# Nanobody mutations against a KOW domain-containing protein

The target is a KOW domain-containing protein from Enterococcus italicus.

Target sequence: MVKDIQEIQIGERYEVKPKGFHRAIRGKVQKVTADKIYFEVEHCELVDKPIASETPLVEAEIFDIKKSLTEHYFFS

Starting nanobody, the binder (numbered sequentially along the chain): EVQLAESGGGLVEPGGSLRLSCAASGRNFRVLHWGWGRQAPGKQRELVATIFDDGSTLYVDSVKGRFTISRDNAKNTVYLQMNSLKPEDTAVYYCNAKIRYSGGGTGYSWGQGTQVTVSS

All structures and binding effects here are model predictions, and experiments might show something different.

## Around target Lys31 and Leu57

Mutant 1 is p.Phe52Met + p.Ser56His. In the binder's CDR2, Phe52 rests against target Lys31 and Leu57, and Ser56 hydrogen-bonds to that lysine. What happens when both change?

Prediction: Predicted affinity decreases sharply, and no reliable binding mode emerges. Flexible methionine may fit less well than a flat ring, or histidine may crowd the lysine. The starting nanobody remains the working design.

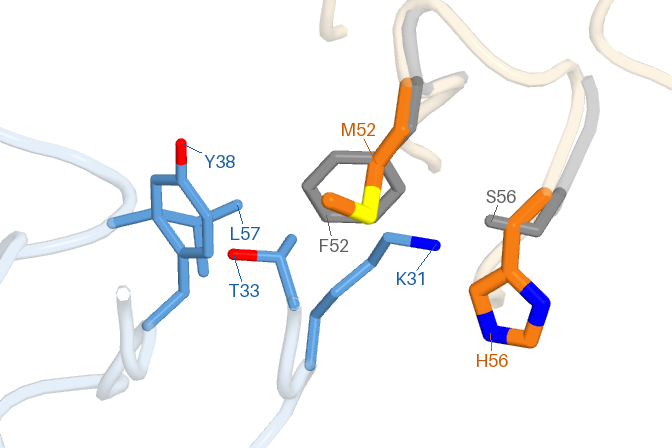
Overlay of p.Phe52Met + p.Ser56His on the earlier pose near target Lys31 and Leu57, with old side chains gray, new ones orange and target residues blue. Each close-up shows one of several predicted models, with close polar atoms joined by dashes; some don't hold up in repeat predictions, and the text doesn't count them.

Mutant 2 is p.Thr50Ile + p.Tyr108Asp. Binder Thr50 in CDR2 touches target Leu57, while Tyr108 in CDR3 covers target Thr55 and Pro56 and hydrogen-bonds to the Leu57 backbone. How does this pair fare?

Prediction: It ranks far lower, with no trustworthy pose. A small, charged aspartate is probably a poor substitute for a broad ring, though isoleucine may also contribute.

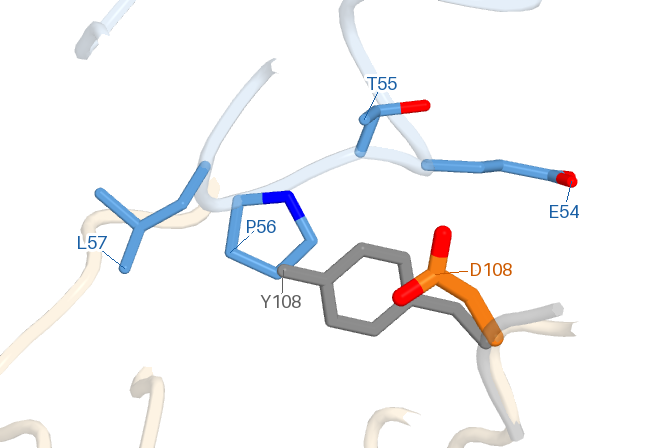
The p.Tyr108Asp mutation, overlaid on the earlier pose beside target Thr55, Pro56 and Leu57.

## Around target Tyr38 and Glu59

Mutant 3 is p.Leu32Pro + p.His33Phe, both in CDR1. Binder Leu32 has no lasting target contact, and His33 only grazes target Tyr38 and Leu57. What do the replacements do?

Prediction: They are predicted to strengthen binding, and this becomes the working design. Phe33 packs against target Tyr38, Pro56 and Leu57, while Pro32 brushes Tyr38. Binder Leu47 also reaches target Pro56, and binder Arg100 forms a salt bridge with target Glu59. Phenylalanine plausibly suits this largely nonpolar patch, and proline may stiffen the loop, but their contributions cannot be separated.

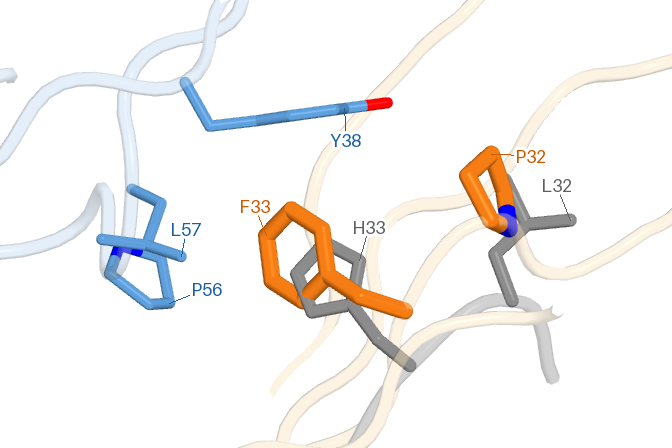
The p.Leu32Pro + p.His33Phe pair beside target Tyr38, Pro56 and Leu57.

Mutant 4 is p.Ser56Thr + p.Arg100His. Binder Ser56 hydrogen-bonds to target Lys31. Arg100, in CDR3, pairs with target Glu59 but also lies near the positive target Lys36. How does binding respond?

Prediction: The mutant ranks higher, so both mutations are carried forward. Thr56 keeps the hydrogen bond and adds packing against target Lys31, while His100 hydrogen-bonds to target Glu59. An extra methyl group and less charge repulsion could each help.

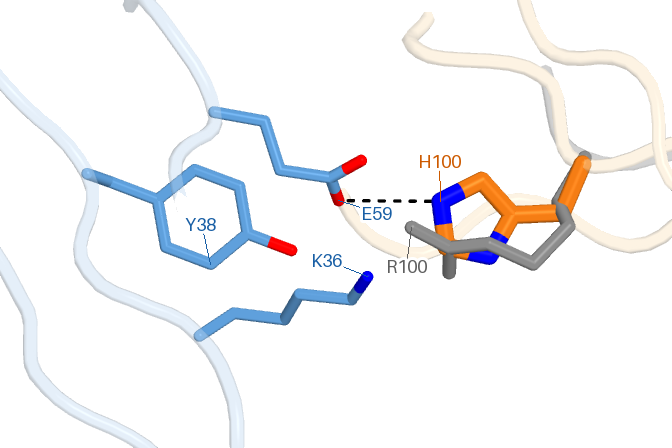
The p.Arg100His mutation among target Lys36, Tyr38 and Glu59.

Mutant 5 is p.Pro32Ser + p.Phe33Ser. Binder Pro32 skims target Tyr38 and Glu59, and Phe33 lies against target Tyr38, Pro56 and Leu57. What follows from two serines?

Prediction: The change is predicted to weaken binding greatly. Neither serine holds a target contact. Binder Leu47, Asn96 and Lys98 lose packing too, although Thr50 and Leu58 gain some. Small polar side chains probably leave the nonpolar patch uncovered.

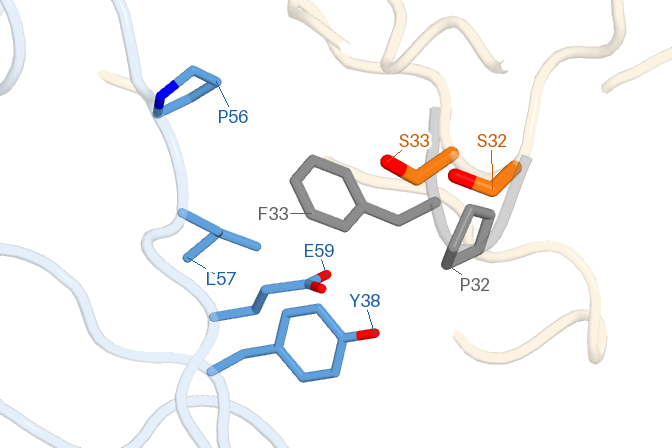
The p.Pro32Ser + p.Phe33Ser pair near target Tyr38, Pro56, Leu57 and Glu59.

Mutant 6 is p.Phe33Asp + p.Tyr108Phe. Binder Phe33 sits on the patch around target Tyr38. Tyr108 now packs along target Thr55 to Leu57 and hydrogen-bonds to the backbone of Leu57 and Glu59. What is the effect?

Prediction: The pair is predicted to destabilize the complex severely, and its arrangement is uncertain. Burying a charge at position 33 is likely costly, and losing the tyrosine hydroxyl may add to the penalty.

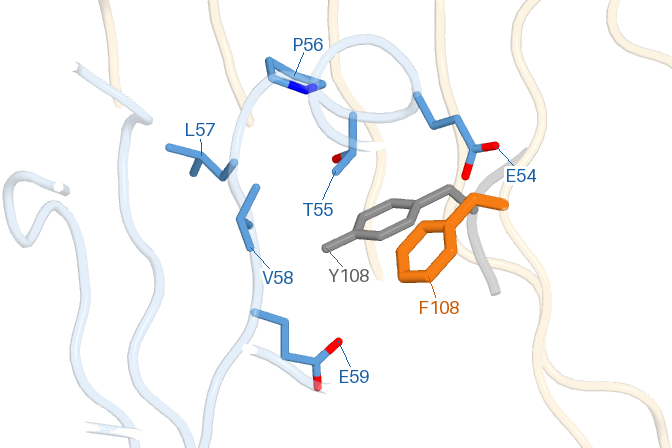
The p.Tyr108Phe mutation alongside target residues Glu54 to Glu59.

## The charged contacts at target Lys31 and Glu59

Mutant 7 is p.Phe52Val + p.Asp54Asn. Binder Phe52 contacts target Lys31, Tyr38 and Leu57, and its CDR2 neighbor Asp54 forms a salt bridge with that lysine. Where does this mutant rank?

Prediction: It ranks much lower, without a dependable pose. Valine probably cannot span the ring's contacts, and neutral asparagine cannot form a salt bridge.

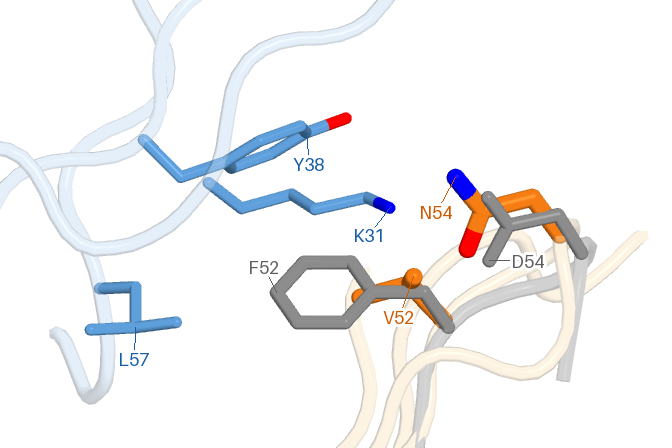
The p.Phe52Val + p.Asp54Asn pair, overlaid on the earlier pose near target Lys31, Tyr38 and Leu57.

Mutant 8 is p.Asp54Trp + p.His100Arg. Binder Asp54 pairs with target Lys31, and His100 hydrogen-bonds to target Glu59. What do larger side chains bring?

Prediction: They are predicted to impair binding heavily, with no convincing placement on the target. Earlier working designs carried Arg100, so trading the aspartate's charge for a bulky tryptophan is the likelier cause.

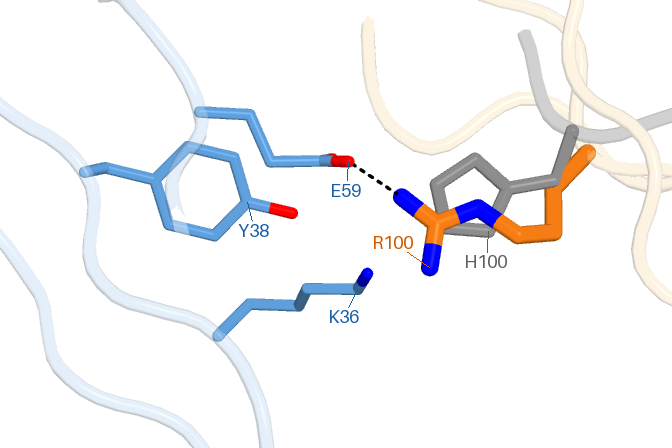
The p.His100Arg mutation near target Lys36, Tyr38 and Glu59.

## Target Gln30 and the stretch from Thr55 to Glu59

Mutant 9 is p.Leu58Val + p.Tyr108Trp. Binder Leu58 in CDR2 only just reaches target Gln30, while Tyr108 packs along target Thr55 to Leu57 and makes backbone hydrogen bonds. How does the complex respond?

Prediction: Predicted affinity decreases steeply. Val58 packs against target Gln30, and Trp108 keeps the tyrosine's packing but not its hydrogen bonds. Binder Phe33, Phe52 and Lys98 lose contacts, while Leu47 gains one with target Glu40. The larger ring may shift the whole interface.

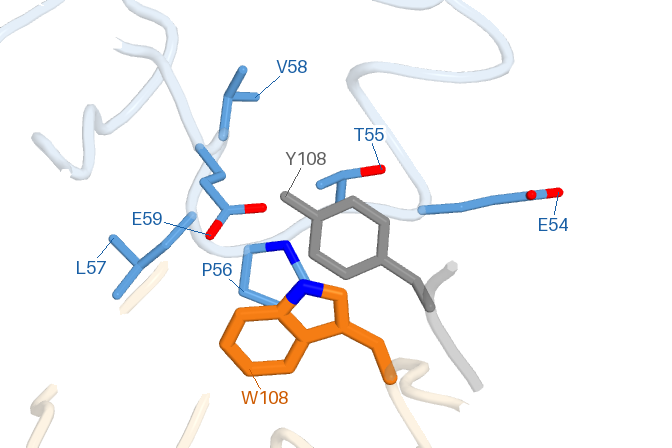
The p.Tyr108Trp mutation alongside target residues Glu54 to Glu59.

Mutant 10 is p.Leu58Asn + p.Lys98Leu. Binder Leu58 grazes target Gln30, and Lys98 in CDR3 both packs against target Glu59 and forms a salt bridge with it. What comes of this exchange?

Prediction: It is predicted to improve binding and becomes the working design. Asn58 packs against target Gln30, and Leu98 against target Glu59. Binder Thr50 gains a hydrogen bond to target Gln30 and packing on Leu57. Binder Tyr108 gains target Val58 but gives up Pro56 and the Leu57 hydrogen bond, and binder Asn96 also leaves Pro56. The adjusted fit may outweigh the lost salt bridge, since exposed charge pairs often contribute little.

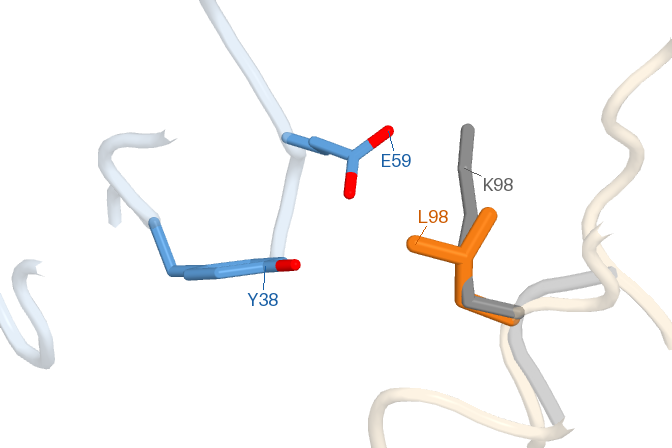
The p.Lys98Leu mutation beside target Tyr38 and Glu59.

## The contacts of binder CDR2 and CDR3

Mutant 11 is p.Phe52Val + p.Leu98Phe. Binder Phe52 spans target Lys31, Tyr38 and Leu57, and Leu98 leans on target Glu59. What if one position loses a ring and the other gains one?

Prediction: This is predicted to weaken binding drastically, leaving the pose unresolved. Val52 again probably leaves a gap, and the effect of Phe98 cannot be read separately.

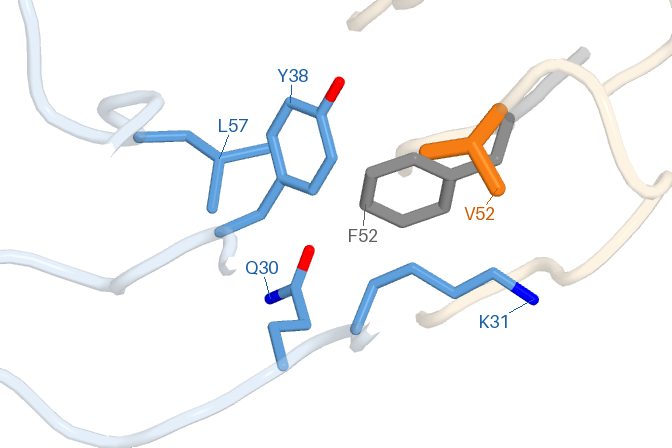
The p.Phe52Val mutation, overlaid on the earlier pose near target Lys31, Tyr38 and Leu57.

Mutant 12 is p.Phe52Glu + p.His100Asn. Binder Phe52 covers target Lys31, Tyr38 and Leu57, and His100 hydrogen-bonds to target Glu59. How do these polar replacements fare?

Prediction: They rank far lower, and no credible pose appears. Glutamate could attract target Lys31 but probably suits Tyr38 and Leu57 poorly. Asparagine might also fall short of Glu59.

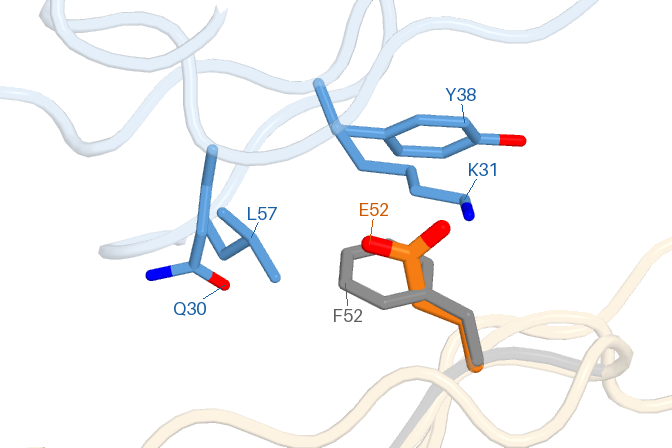
The p.Phe52Glu mutation, overlaid on the earlier pose near target Lys31, Tyr38 and Leu57.

Mutant 13 is p.Pro32Arg + p.Tyr108Leu. Binder Pro32 lightly touches target Tyr38 and Glu59. Tyr108 rests on target Thr55 and Val58 and hydrogen-bonds to the Glu59 backbone. What changes?

Prediction: The mutations are predicted to destabilize the complex strongly, with no settled binding mode. Leucine lacks both ring and hydroxyl, and arginine may loosen CDR1, so either could be responsible.

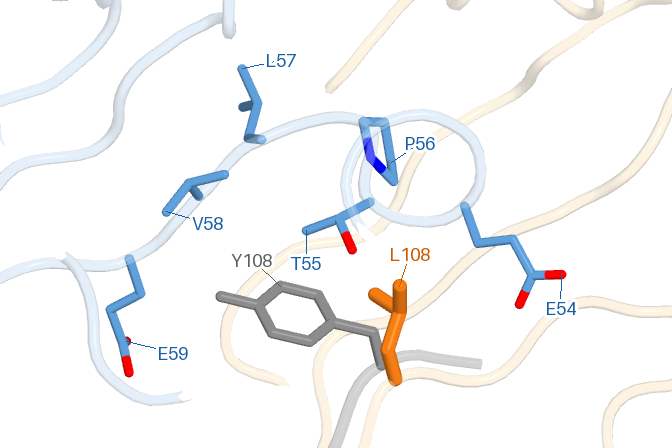
The p.Tyr108Leu mutation near target Thr55, Val58 and Glu59.

Mutant 14 is p.His100Arg + p.Gly107Gln, both in CDR3. Binder His100 hydrogen-bonds to target Glu59, while Gly107 makes no persistent target contact. How does it compare?

Prediction: It ranks about level, and the working design stays. Arg100 regains the salt bridge with target Glu59 and the proximity to target Lys36, effects that may cancel. Gln107 stays off the target.

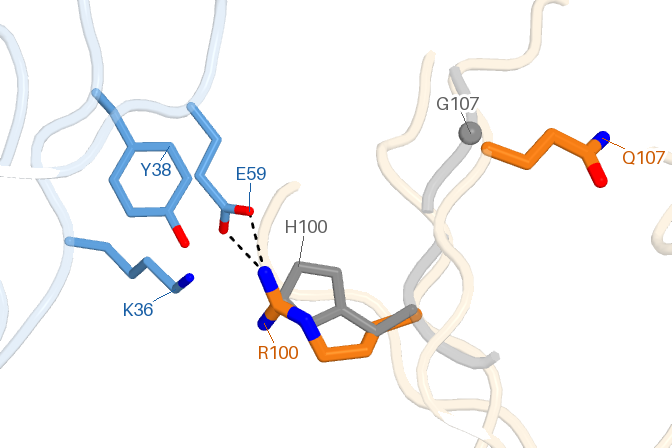
The p.His100Arg + p.Gly107Gln pair, with target Lys36, Tyr38 and Glu59.

Mutant 15 is p.Thr56Ser + p.Gly107Gln. Binder Thr56 packs against target Lys31 and hydrogen-bonds to it, and Gly107 has no steady partner. What happens here?

Prediction: Predicted affinity is essentially unchanged, and neither mutation is kept. Ser56 preserves the hydrogen bond without the packing, and Gln107 again finds no partner. The methyl group seems dispensable here, so mutants 14 and 15 leave the source of mutant 4's gain unresolved.

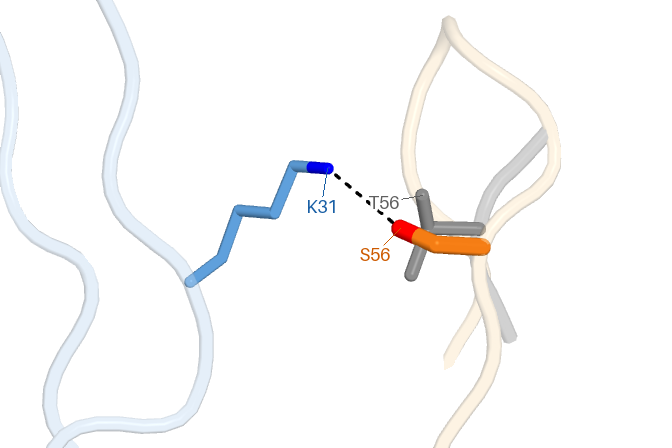
The p.Thr56Ser mutation beside target Lys31.

## From target Gln30 across to Glu59

Mutant 16 is p.Thr50Phe + p.Phe52Val. Binder Thr50 hydrogen-bonds to target Gln30 and touches Leu57, while Phe52 contacts target Lys31, Tyr38 and Leu57. What does moving the ring within CDR2 do?

Prediction: It is predicted to impair binding severely, and the pose is unreliable. A ring at position 50 apparently cannot stand in for one at 52, and it also removes threonine's hydroxyl.

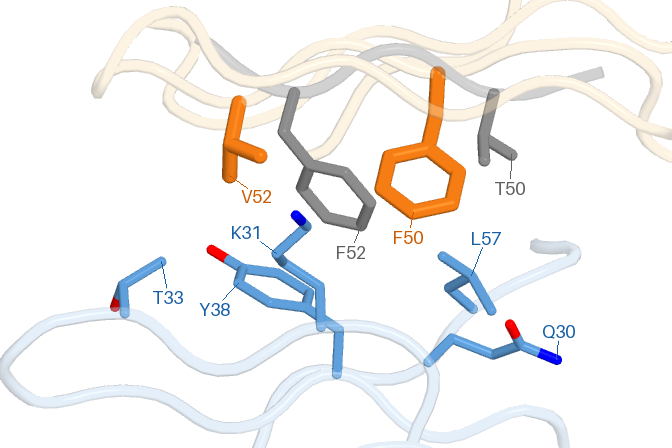
The p.Thr50Phe + p.Phe52Val pair, overlaid on the earlier pose near target Gln30, Lys31, Tyr38 and Leu57.

Mutant 17 is p.Pro32Gly + p.Leu98Lys. Binder Pro32 brushes target Tyr38 and Glu59, and Leu98 packs against that glutamate. What is the result?

Prediction: Predicted affinity decreases markedly. Lys98 restores its salt bridge with target Glu59, but Gly32 holds no contact. Binder Arg45 loses a salt bridge with target Glu54, His100 loses its hydrogen bond, and Tyr108 leaves target Val58. Gains at target Gln30 and Pro56 evidently do not compensate. Earlier working designs carried Lys98, so glycine's flexibility may be part of the cause.

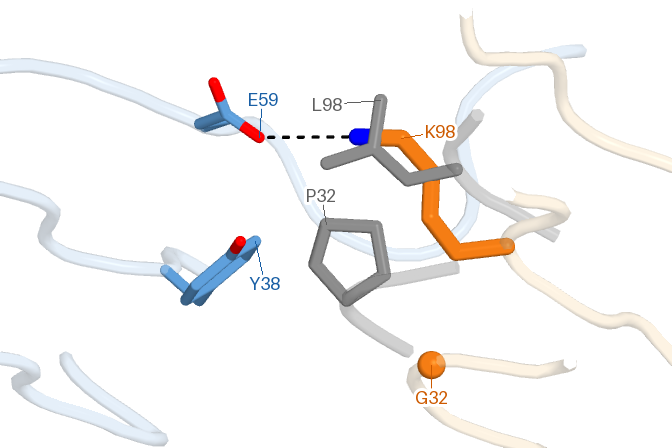
The p.Pro32Gly + p.Leu98Lys pair near target Tyr38 and Glu59.

Mutant 18 is p.Phe52Tyr + p.Asp54Asn. Binder Phe52 lies against target Lys31, Tyr38 and Leu57, and Asp54 pairs with the lysine. How do two chemically close substitutions fare?

Prediction: The mutant ranks far lower and has no well-defined pose. The ring survives, which points toward the lost charge, although the added hydroxyl could also fit badly.

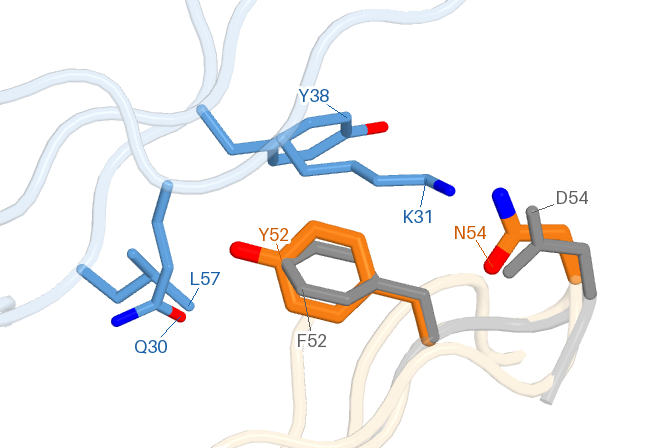
The p.Phe52Tyr + p.Asp54Asn pair, overlaid on the earlier pose near target Lys31, Tyr38 and Leu57.

## What the target wants from a binder

The best design is mutant 10, carrying p.Leu32Pro + p.His33Phe + p.Ser56Thr + p.Leu58Asn + p.Lys98Leu + p.Arg100His. It ranks far higher than the starting nanobody, and its interface is predicted with confidence.

Final sequence: EVQLAESGGGLVEPGGSLRLSCAASGRNFRVPFWGWGRQAPGKQRELVATIFDDGTTNYVDSVKGRFTISRDNAKNTVYLQMNSLKPEDTAVYYCNALIHYSGGGTGYSWGQGTQVTVSS

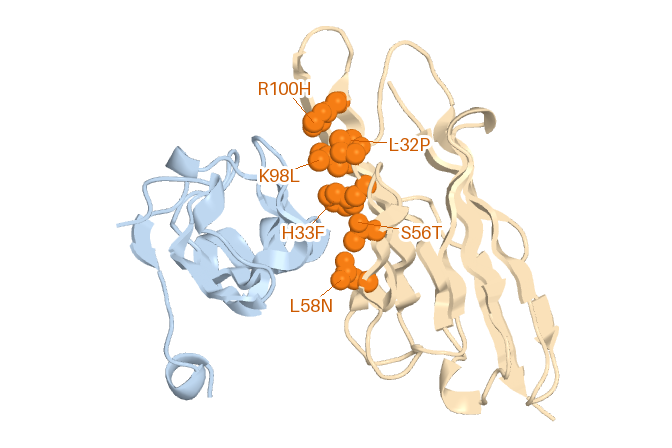
The whole final complex, with the target pale blue, the binder pale orange and side chains that differ from the start as orange spheres.

The predictions favor phenylalanines at binder positions 33 and 52, covering target Tyr38 and Leu57, with proline at 32 possibly steadying CDR1. They also favor binder Tyr108, which combines packing with a hydrogen bond to the target backbone. In the binder's framework, Leu47 and Trp110 rest on target Pro56, while Arg45 and Trp110 engage target Glu54. These framework positions are never varied.

At target Lys31, the predictions favor a negative charge at binder position 54 and a small hydroxyl side chain at 56. Binder Thr50 and Asn58 suit target Gln30. Target Glu59 appears not to need a salt bridge: it accepts leucine at binder position 98 with either histidine or arginine at 100.

The predictions argue against shrinking or charging the aromatic side chains, removing the charge of Asp54, or replacing Pro32 or Tyr108. Because every mutant pairs two mutations, these preferences for individual positions remain inferences.